# Reading a nanobody interface on YabP

Our target was YabP, a sporulation protein from Oscillospiraceae, in a sequence that may represent one domain of it. The site consisted mainly of two stretches of strand and their adjoining loops.

Target sequence: MNENNIQTKPHNVIIDNRRKMELTGVRDVSGFDEQTVSLITEMGGLVIKGTGLHITRLSLDTGDVTVEGNVNAMQYTTAGTPSKGIVSKLFR

Starting nanobody: QVQLQESGGGLVQAGGSLRLSCVASGRTISKDLNVWFRQAPGKERKFVAAITDEGTYYAESVKGRFTISRDNAKNTVHLQMNSLKPEDTAVYYCHSQDQETGEHYWGKGTQVTVSS

Computed backbone of the complex, before any changes:
Amino acid sequence: MNENNIQTKPHNVIIDNRRKMELTGVRDVSGFDEQTVSLITEMGGLVIKGTGLHITRLSLDTGDVTVEGNVNAMQYTTAGTPSKGIVSKLFR
Amino acid sequence: QVQLQESGGGLVQAGGSLRLSCVASGRTISKDLNVWFRQAPGKERKFVAAITDEGTYYAESVKGRFTISRDNAKNTVHLQMNSLKPEDTAVYYCHSQDQETGEHYWGKGTQVTVSS
Repeated sequence: MNENNIQTKPHNVIIDNRRKMELTGVRDVSGFDEQTVSLITEMGGLVIKGTGLHITRLSLDTGDVTVEGNVNAMQYTTAGTPSKGIVSKLFR
Repeated sequence: QVQLQESGGGLVQAGGSLRLSCVASGRTISKDLNVWFRQAPGKERKFVAAITDEGTYYAESVKGRFTISRDNAKNTVHLQMNSLKPEDTAVYYCHSQDQETGEHYWGKGTQVTVSS
């Protein structure tokens, strides 16, 4: 067992016609409503903005989420980065 | 008219337990994505737990302490909250999302206060 070498799961996003997003590498859901879906991914926090947003698949044990609706924006957040202390640790 | 009504909140000592219930009327929620959210004063509303036909999912902060369940015969979703901590203090909202239309339905919330 080489658990010490486990890397983060791949994080992929497929956006189909701005109507459907298929995401992998999702560790947690922070919240959602019809205008916002906030996720914690293997690559940091991710906020999806739009209208009529809804989740058609939620499988956090596999890390898969599907969002449908009208997707207007997606933004990775530095505040949601799980490694916020790495810069401080490396360059102090 | 679709309505979600939460009950079971209240004041409890740290380490205690509460069981929240959410009774739905105006729609059958057995095929919905059913979710509990919570909102502490001055904070954003946050995901707590979800139940789908594929399984149950929990925020990391509640995993192992909270259990979501659904009684389809009574059109009701429950949240069993054990080992409560002061940081669990919030208004808890029941949410149901129609998986075909994408419609979101929200309850009015029930207060949970955990004292040390």

Numbering runs sequentially along each chain rather than following an antibody scheme. Every structure and binding outcome here was computed, not measured.

The site spanned target residues D28 to E34 and L53 to D61. At the start, binder L33, V35, F37 and H95 gathered around the target's F32, and binder F47 formed a backbone hydrogen bond with target S30. The nanobody's CDR2 and CDR3 loops reached the second stretch.

## 1. Y57V, H95M and H104W

The predicted effect of Y57V, H95M and H104W on binding was strongly negative. In CDR2, Y57 had lain along target L58, S59 and L60, hydrogen-bonding to the L58 backbone. In CDR3, H95 had touched target F32, while H104 covered F32 to E34 and bonded to the L53 backbone. The variant had no reliable pose, so we could not separate the causes.

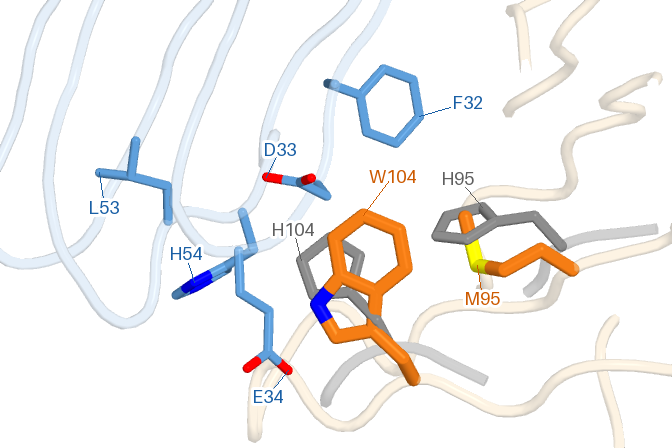
H104W and H95M near target F32, E34 and L53, with old side chains gray, new ones orange and target residues blue. These views use one predicted model apiece and draw its polar contacts as dashes; some don't hold up in repeat predictions, and the text doesn't count them.

## 2. E54L, Y57A and A59G

Through E54L, Y57A and A59G, the binder was modified in CDR2, and its predicted affinity fell sharply. Uncharged leucine gave up E54's salt bridge to target R57. Alanine still touched target L58 and L60 but lost S59 and the hydrogen bond, while G59 only grazed target D28, as before. Binder Q97 also lost its packing on target I55. New links from binder E60 and K63 to target D28 and D61, respectively, apparently could not compensate.

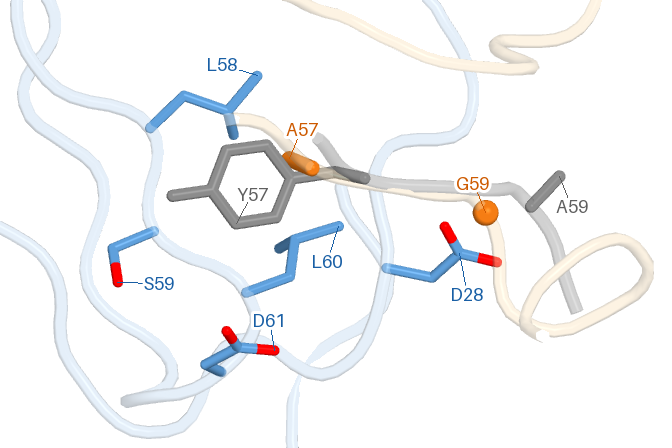
Y57A and A59G beside target D28 and L58 to D61.

## 3. Q97I and Q99A

In terms of predicted binding, Q97I with Q99A was a long step backward from the best design so far. In CDR3, Q97 had rested on target H54 and I55 and bonded to the I55 backbone, whereas Q99 had been peripheral. No dependable pose emerged. Isoleucine's side chain cannot form that hydrogen bond, which may have mattered.

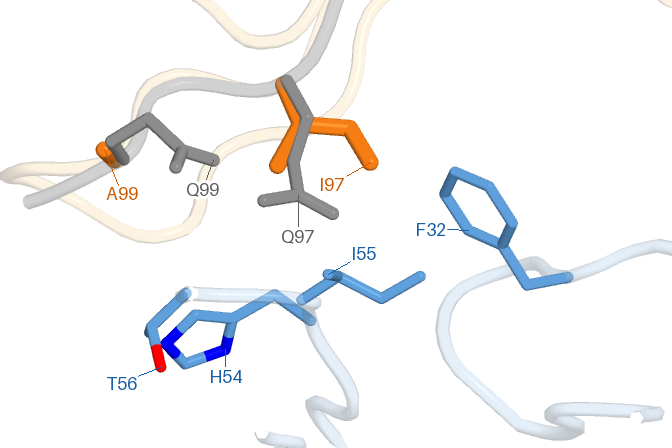
Q97I and Q99A, overlaid on the earlier pose, near target H54, I55 and T56.

## 4. L33T, Y57S and H104G

For binding to the target, L33T, Y57S and H104G were predicted to be highly detrimental. L33, in CDR1, had made hydrophobic contact with target F32 and I55. All three replacements shrank side chains that lay against the target, and the lost surface plausibly explained why the binder could not be placed with confidence.

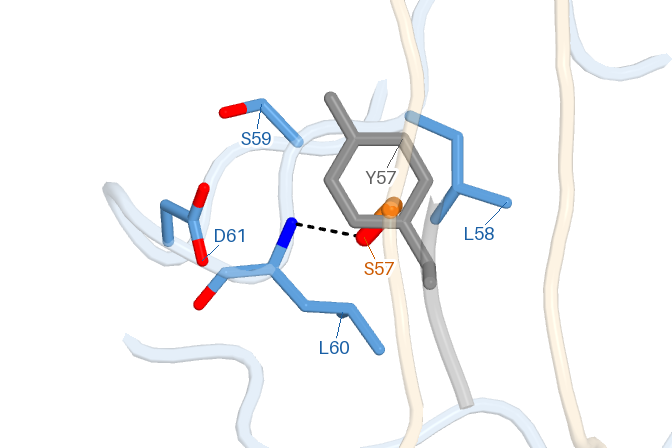
Y57S beside target L58 to D61.

## 5. A50P, Y58N and T101N

A50P, Y58N and T101N, compared with the best design so far, were predicted to reduce affinity greatly. The original residues had only brushed target L58, D28 and H54, respectively, so contacts did not explain the uncertain pose. Proline might have distorted CDR2.

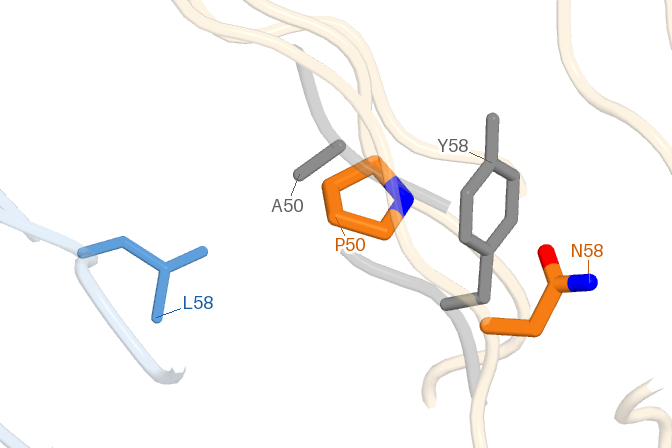
A50P and Y58N with target L58.

## 6. Y57L and G102S

The computed effect of Y57L and G102S on binding was heavily negative, and no trustworthy pose remained. Leucine kept position 57 hydrophobic but lacked the flat ring that had spanned target L58 to L60. G102 had scarcely reached target H54, although replacing a glycine can also strain a loop.

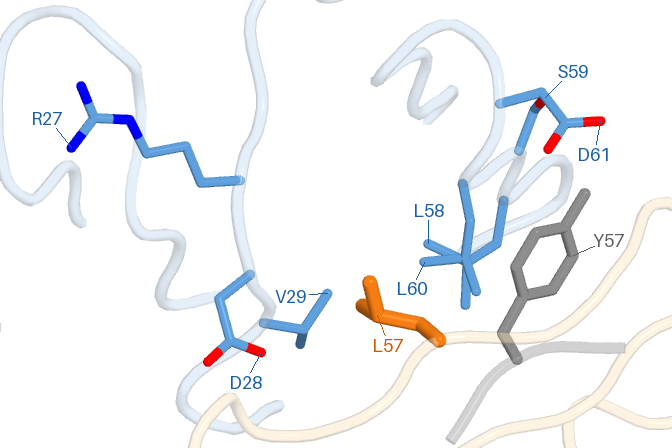
Y57L among target R27 to V29 and L58 to D61.

## 7. Y57L, Y58P and G102S

With Y57L, Y58P and G102S, predicted affinity dropped far below that of the best design so far. This repeated the previous pair and added a proline at a position that had just skimmed target D28. The pose was again unresolved, so proline offered no rescue.

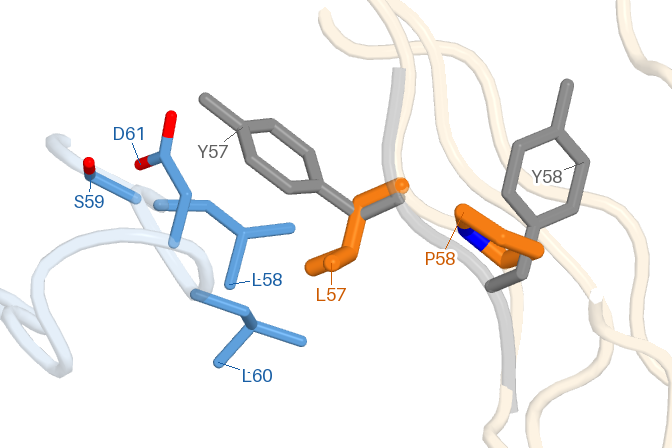
Y57L and Y58P, overlaid on the earlier pose, beside target L58 to D61.

## 8. L33I and H95D

In terms of modelled binding, L33I with H95D was a major step backward. Both original residues had touched target F32, and the variant found no convincing placement. Aspartate would put a negative charge against that hydrophobic ring, a likely cost, though isoleucine's different branching could also have contributed.

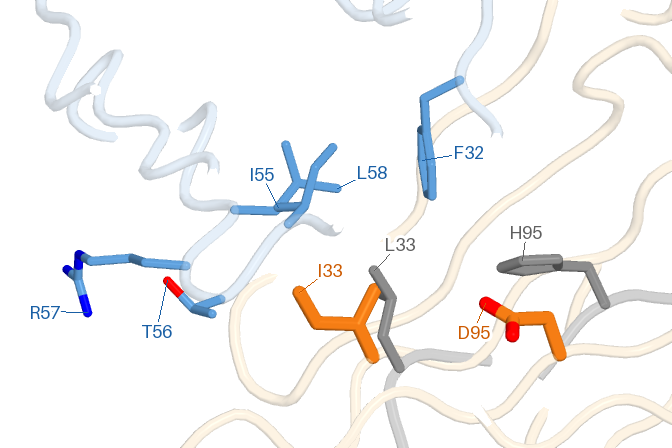
L33I and H95D near target F32, I55 and L58.

## 9. Q97N and H104E

For binding, Q97N and H104E were expected to be very harmful, and the pose became uncertain. Asparagine kept the amide but may have been too short to reach the target's I55 backbone. Glutamate replaced a ring beside target D33 and E34, where like charges would repel.

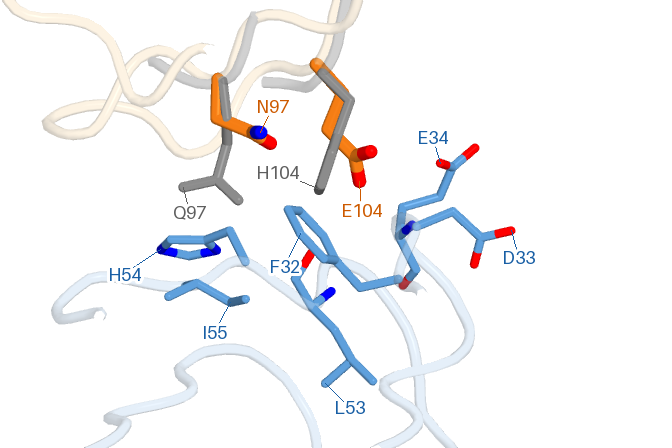
H104E and Q97N, overlaid on the earlier pose, near target F32 to E34 and L53 to I55.

## 10. L33F, V35A and Y58F

L33F, V35A and Y58F, set against the best design so far, were predicted to weaken affinity severely. Binder L33 and V35 had both contacted target F32, while Y58 had been marginal. Shrinking V35 may have left a gap there, but without a credible pose no single replacement could be blamed.

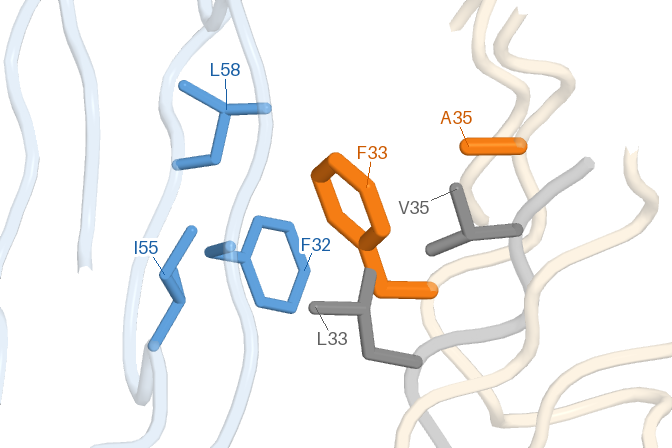
L33F and V35A near target F32, I55 and L58.

## 11. Y57F and A59N

The predicted effect of Y57F and A59N on binding was positive. Phenylalanine lost tyrosine's hydrogen bond, yet still covered target L58 to L60 and now touched D61, suggesting that the ring mattered more than its hydroxyl. N59 hydrogen-bonded to target D28, which alanine had only grazed. Binder E60 also gained a backbone hydrogen bond to D28, and binder H104 reached target H54. Both replacements were carried forward in the best design so far.

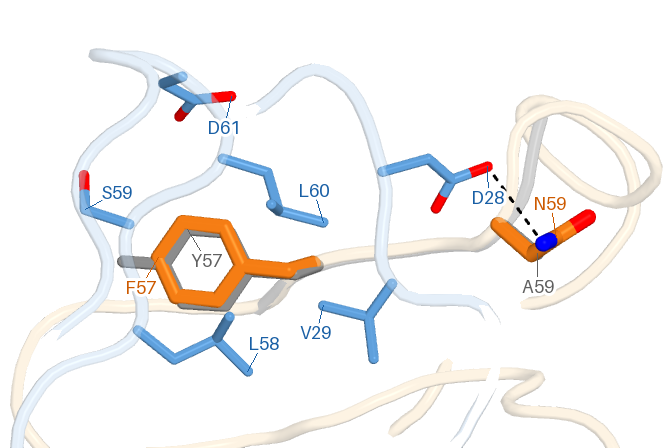
Y57F and A59N beside target D28, V29 and L58 to D61.

## 12. F57M, Q99P and G102L

When F57M, Q99P and G102L were introduced, predicted affinity fell steeply and no reliable pose was found. Flexible methionine replaced the ring lying on target L58 to D61. Proline removed a glutamine that by now bonded to the target's T56 backbone, and together with the loss of G102 it may have reshaped CDR3.

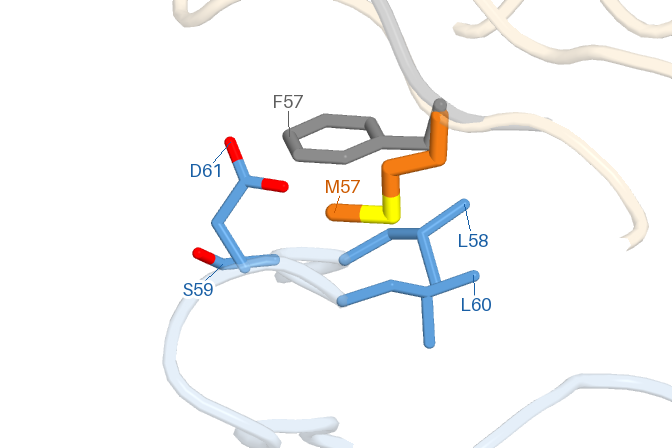
F57M, overlaid on the earlier pose, beside target L58 to D61.

## 13. N59E, Q97Y and G102N

In terms of predicted binding, N59E, Q97Y and G102N were a large retreat from the best design so far. The placement was doubtful, but the old contacts suggested two problems. Glutamate brought a like charge toward target D28, N59's former partner, and bulky tyrosine replaced the amide bonded to the target's I55 backbone. Position 102 had contributed little contact.

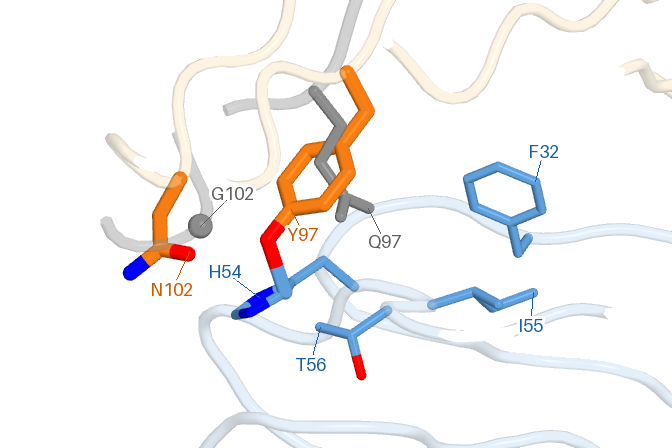
Q97Y and G102N near target F32 and H54 to T56.

## 14. E54L, F57G and Y58T

For binding, E54L, F57G and Y58T were computed to be strongly detrimental. Together they removed the charge paired with target R57, the ring on target L58 to D61, and a tyrosine that lightly touched target D28 and L60. So much was stripped from CDR2 that the lack of a settled pose was understandable.

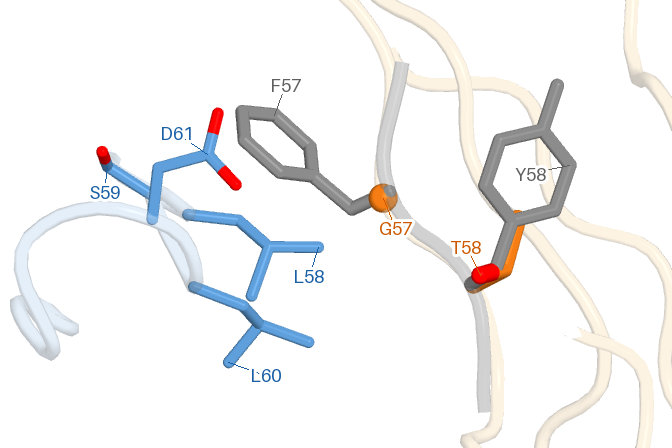
F57G and Y58T, overlaid on the earlier pose, beside target L58 to D61.

## 15. L33F and F57L

L33F and F57L, compared with the best design so far, were predicted to lower affinity drastically. One enlarged the side chain facing target F32 and I55, and the other removed the ring along target L58 to D61. The pose was unreliable, as in both earlier variants with leucine at 57, which cast suspicion on that replacement without isolating it.

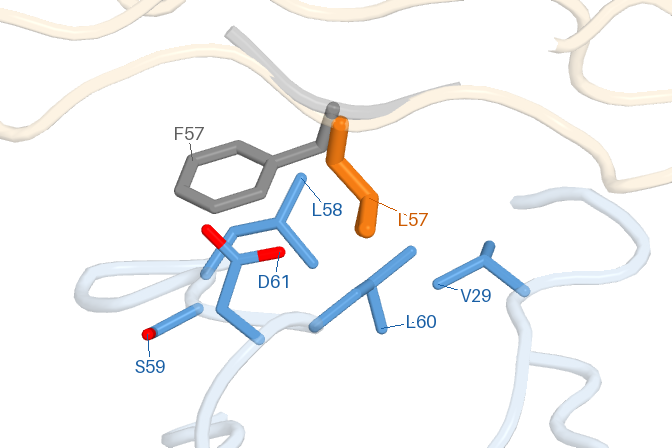
F57L, overlaid on the earlier pose, near target V29 and L58 to D61.

## 16. L33F, Y58F and G102Y

The modelled effect of L33F, Y58F and G102Y on binding was favorable. F33 left target F32 and lay across I55, T56 and R57. Y102 rested on target H54 and T56, supplying surface that glycine could not, while F58 stayed peripheral. Binder T52 gained packing and a hydrogen bond to the backbone at target L58, and binder E54 now packed against target R57. All three replacements entered the best design so far. Evidently F33 was acceptable in this company, with V35 and F57 intact.

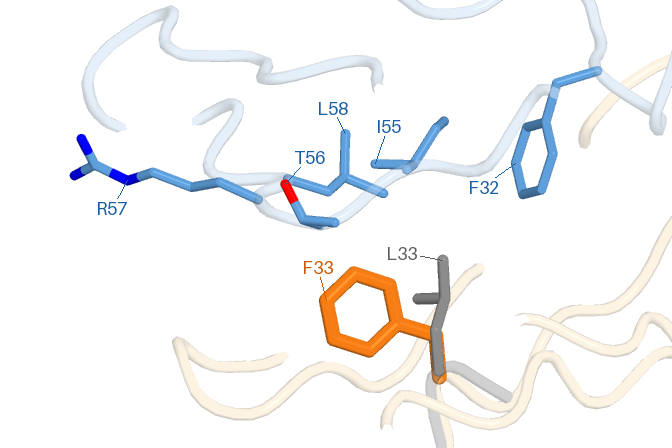
L33F beside target F32 and I55 to L58.

## 17. F57Y, Q97E and Y102G

Once F57Y, Q97E and Y102G were made, predicted affinity fell a long way, leaving no dependable pose. Two replacements restored starting residues, one of them removing the ring on target H54 and T56. Q97E was a plausible culprit, though not a proven one: a charged glutamate cannot donate a hydrogen bond to the target's I55 backbone as glutamine can.

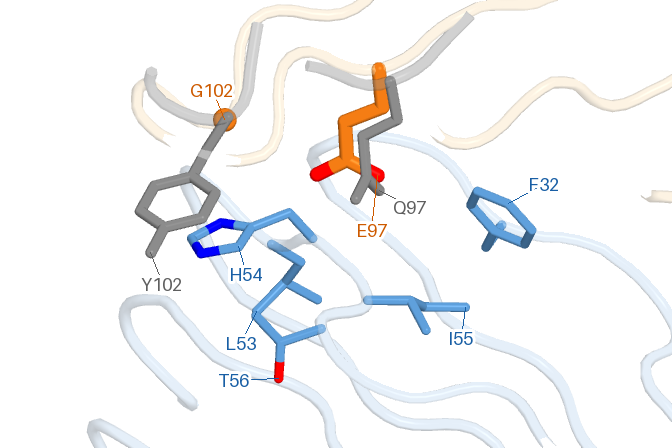
Q97E and Y102G, overlaid on the earlier pose, near target L53 to T56.

## What the target asked of a binder

The best design overall was variant 16, carrying L33F, Y57F, Y58F, A59N and G102Y. It was predicted to bind better than the start, with moderate confidence in its interface.

Final nanobody: QVQLQESGGGLVQAGGSLRLSCVASGRTISKDFNVWFRQAPGKERKFVAAITDEGTFFNESVKGRFTISRDNAKNTVHLQMNSLKPEDTAVYYCHSQDQETYEHYWGKGTQVTVSS

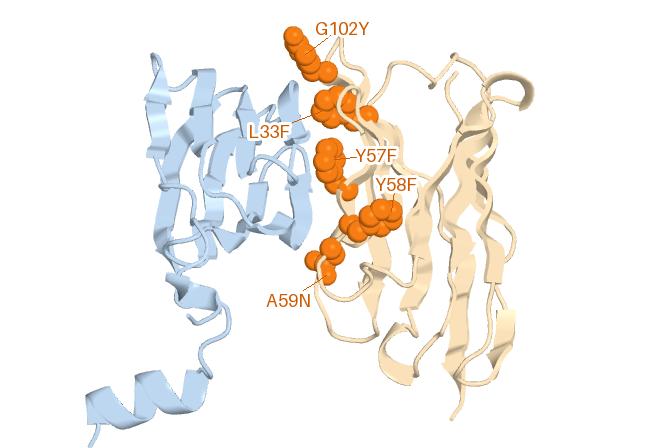
The final complex, with the target pale blue, the binder pale orange and side chains that differ from the start as orange spheres.

Because the replacements came in groups, these lessons were inferences. The predictions favored broad aromatic surfaces along the target's H54 to D61 stretch, supplied by binder F33, F57 and Y102. Around target F32, they favored keeping binder V35, F37, H95 and H104, with F47 pairing its backbone to target S30 nearby.

They also favored well-matched polar partners: binder E54 for target R57, N59 for target D28, and Q97 and T52 for the target backbone at I55 and L58.

The predictions argued against non-aromatic residues at binder position 57, replacing Q97, and introducing prolines into the binding loops. They likewise discouraged acidic side chains facing target F32, D28, D33 or E34. Binder E103 still sat close to target E34, a possible repulsion that no variant addressed.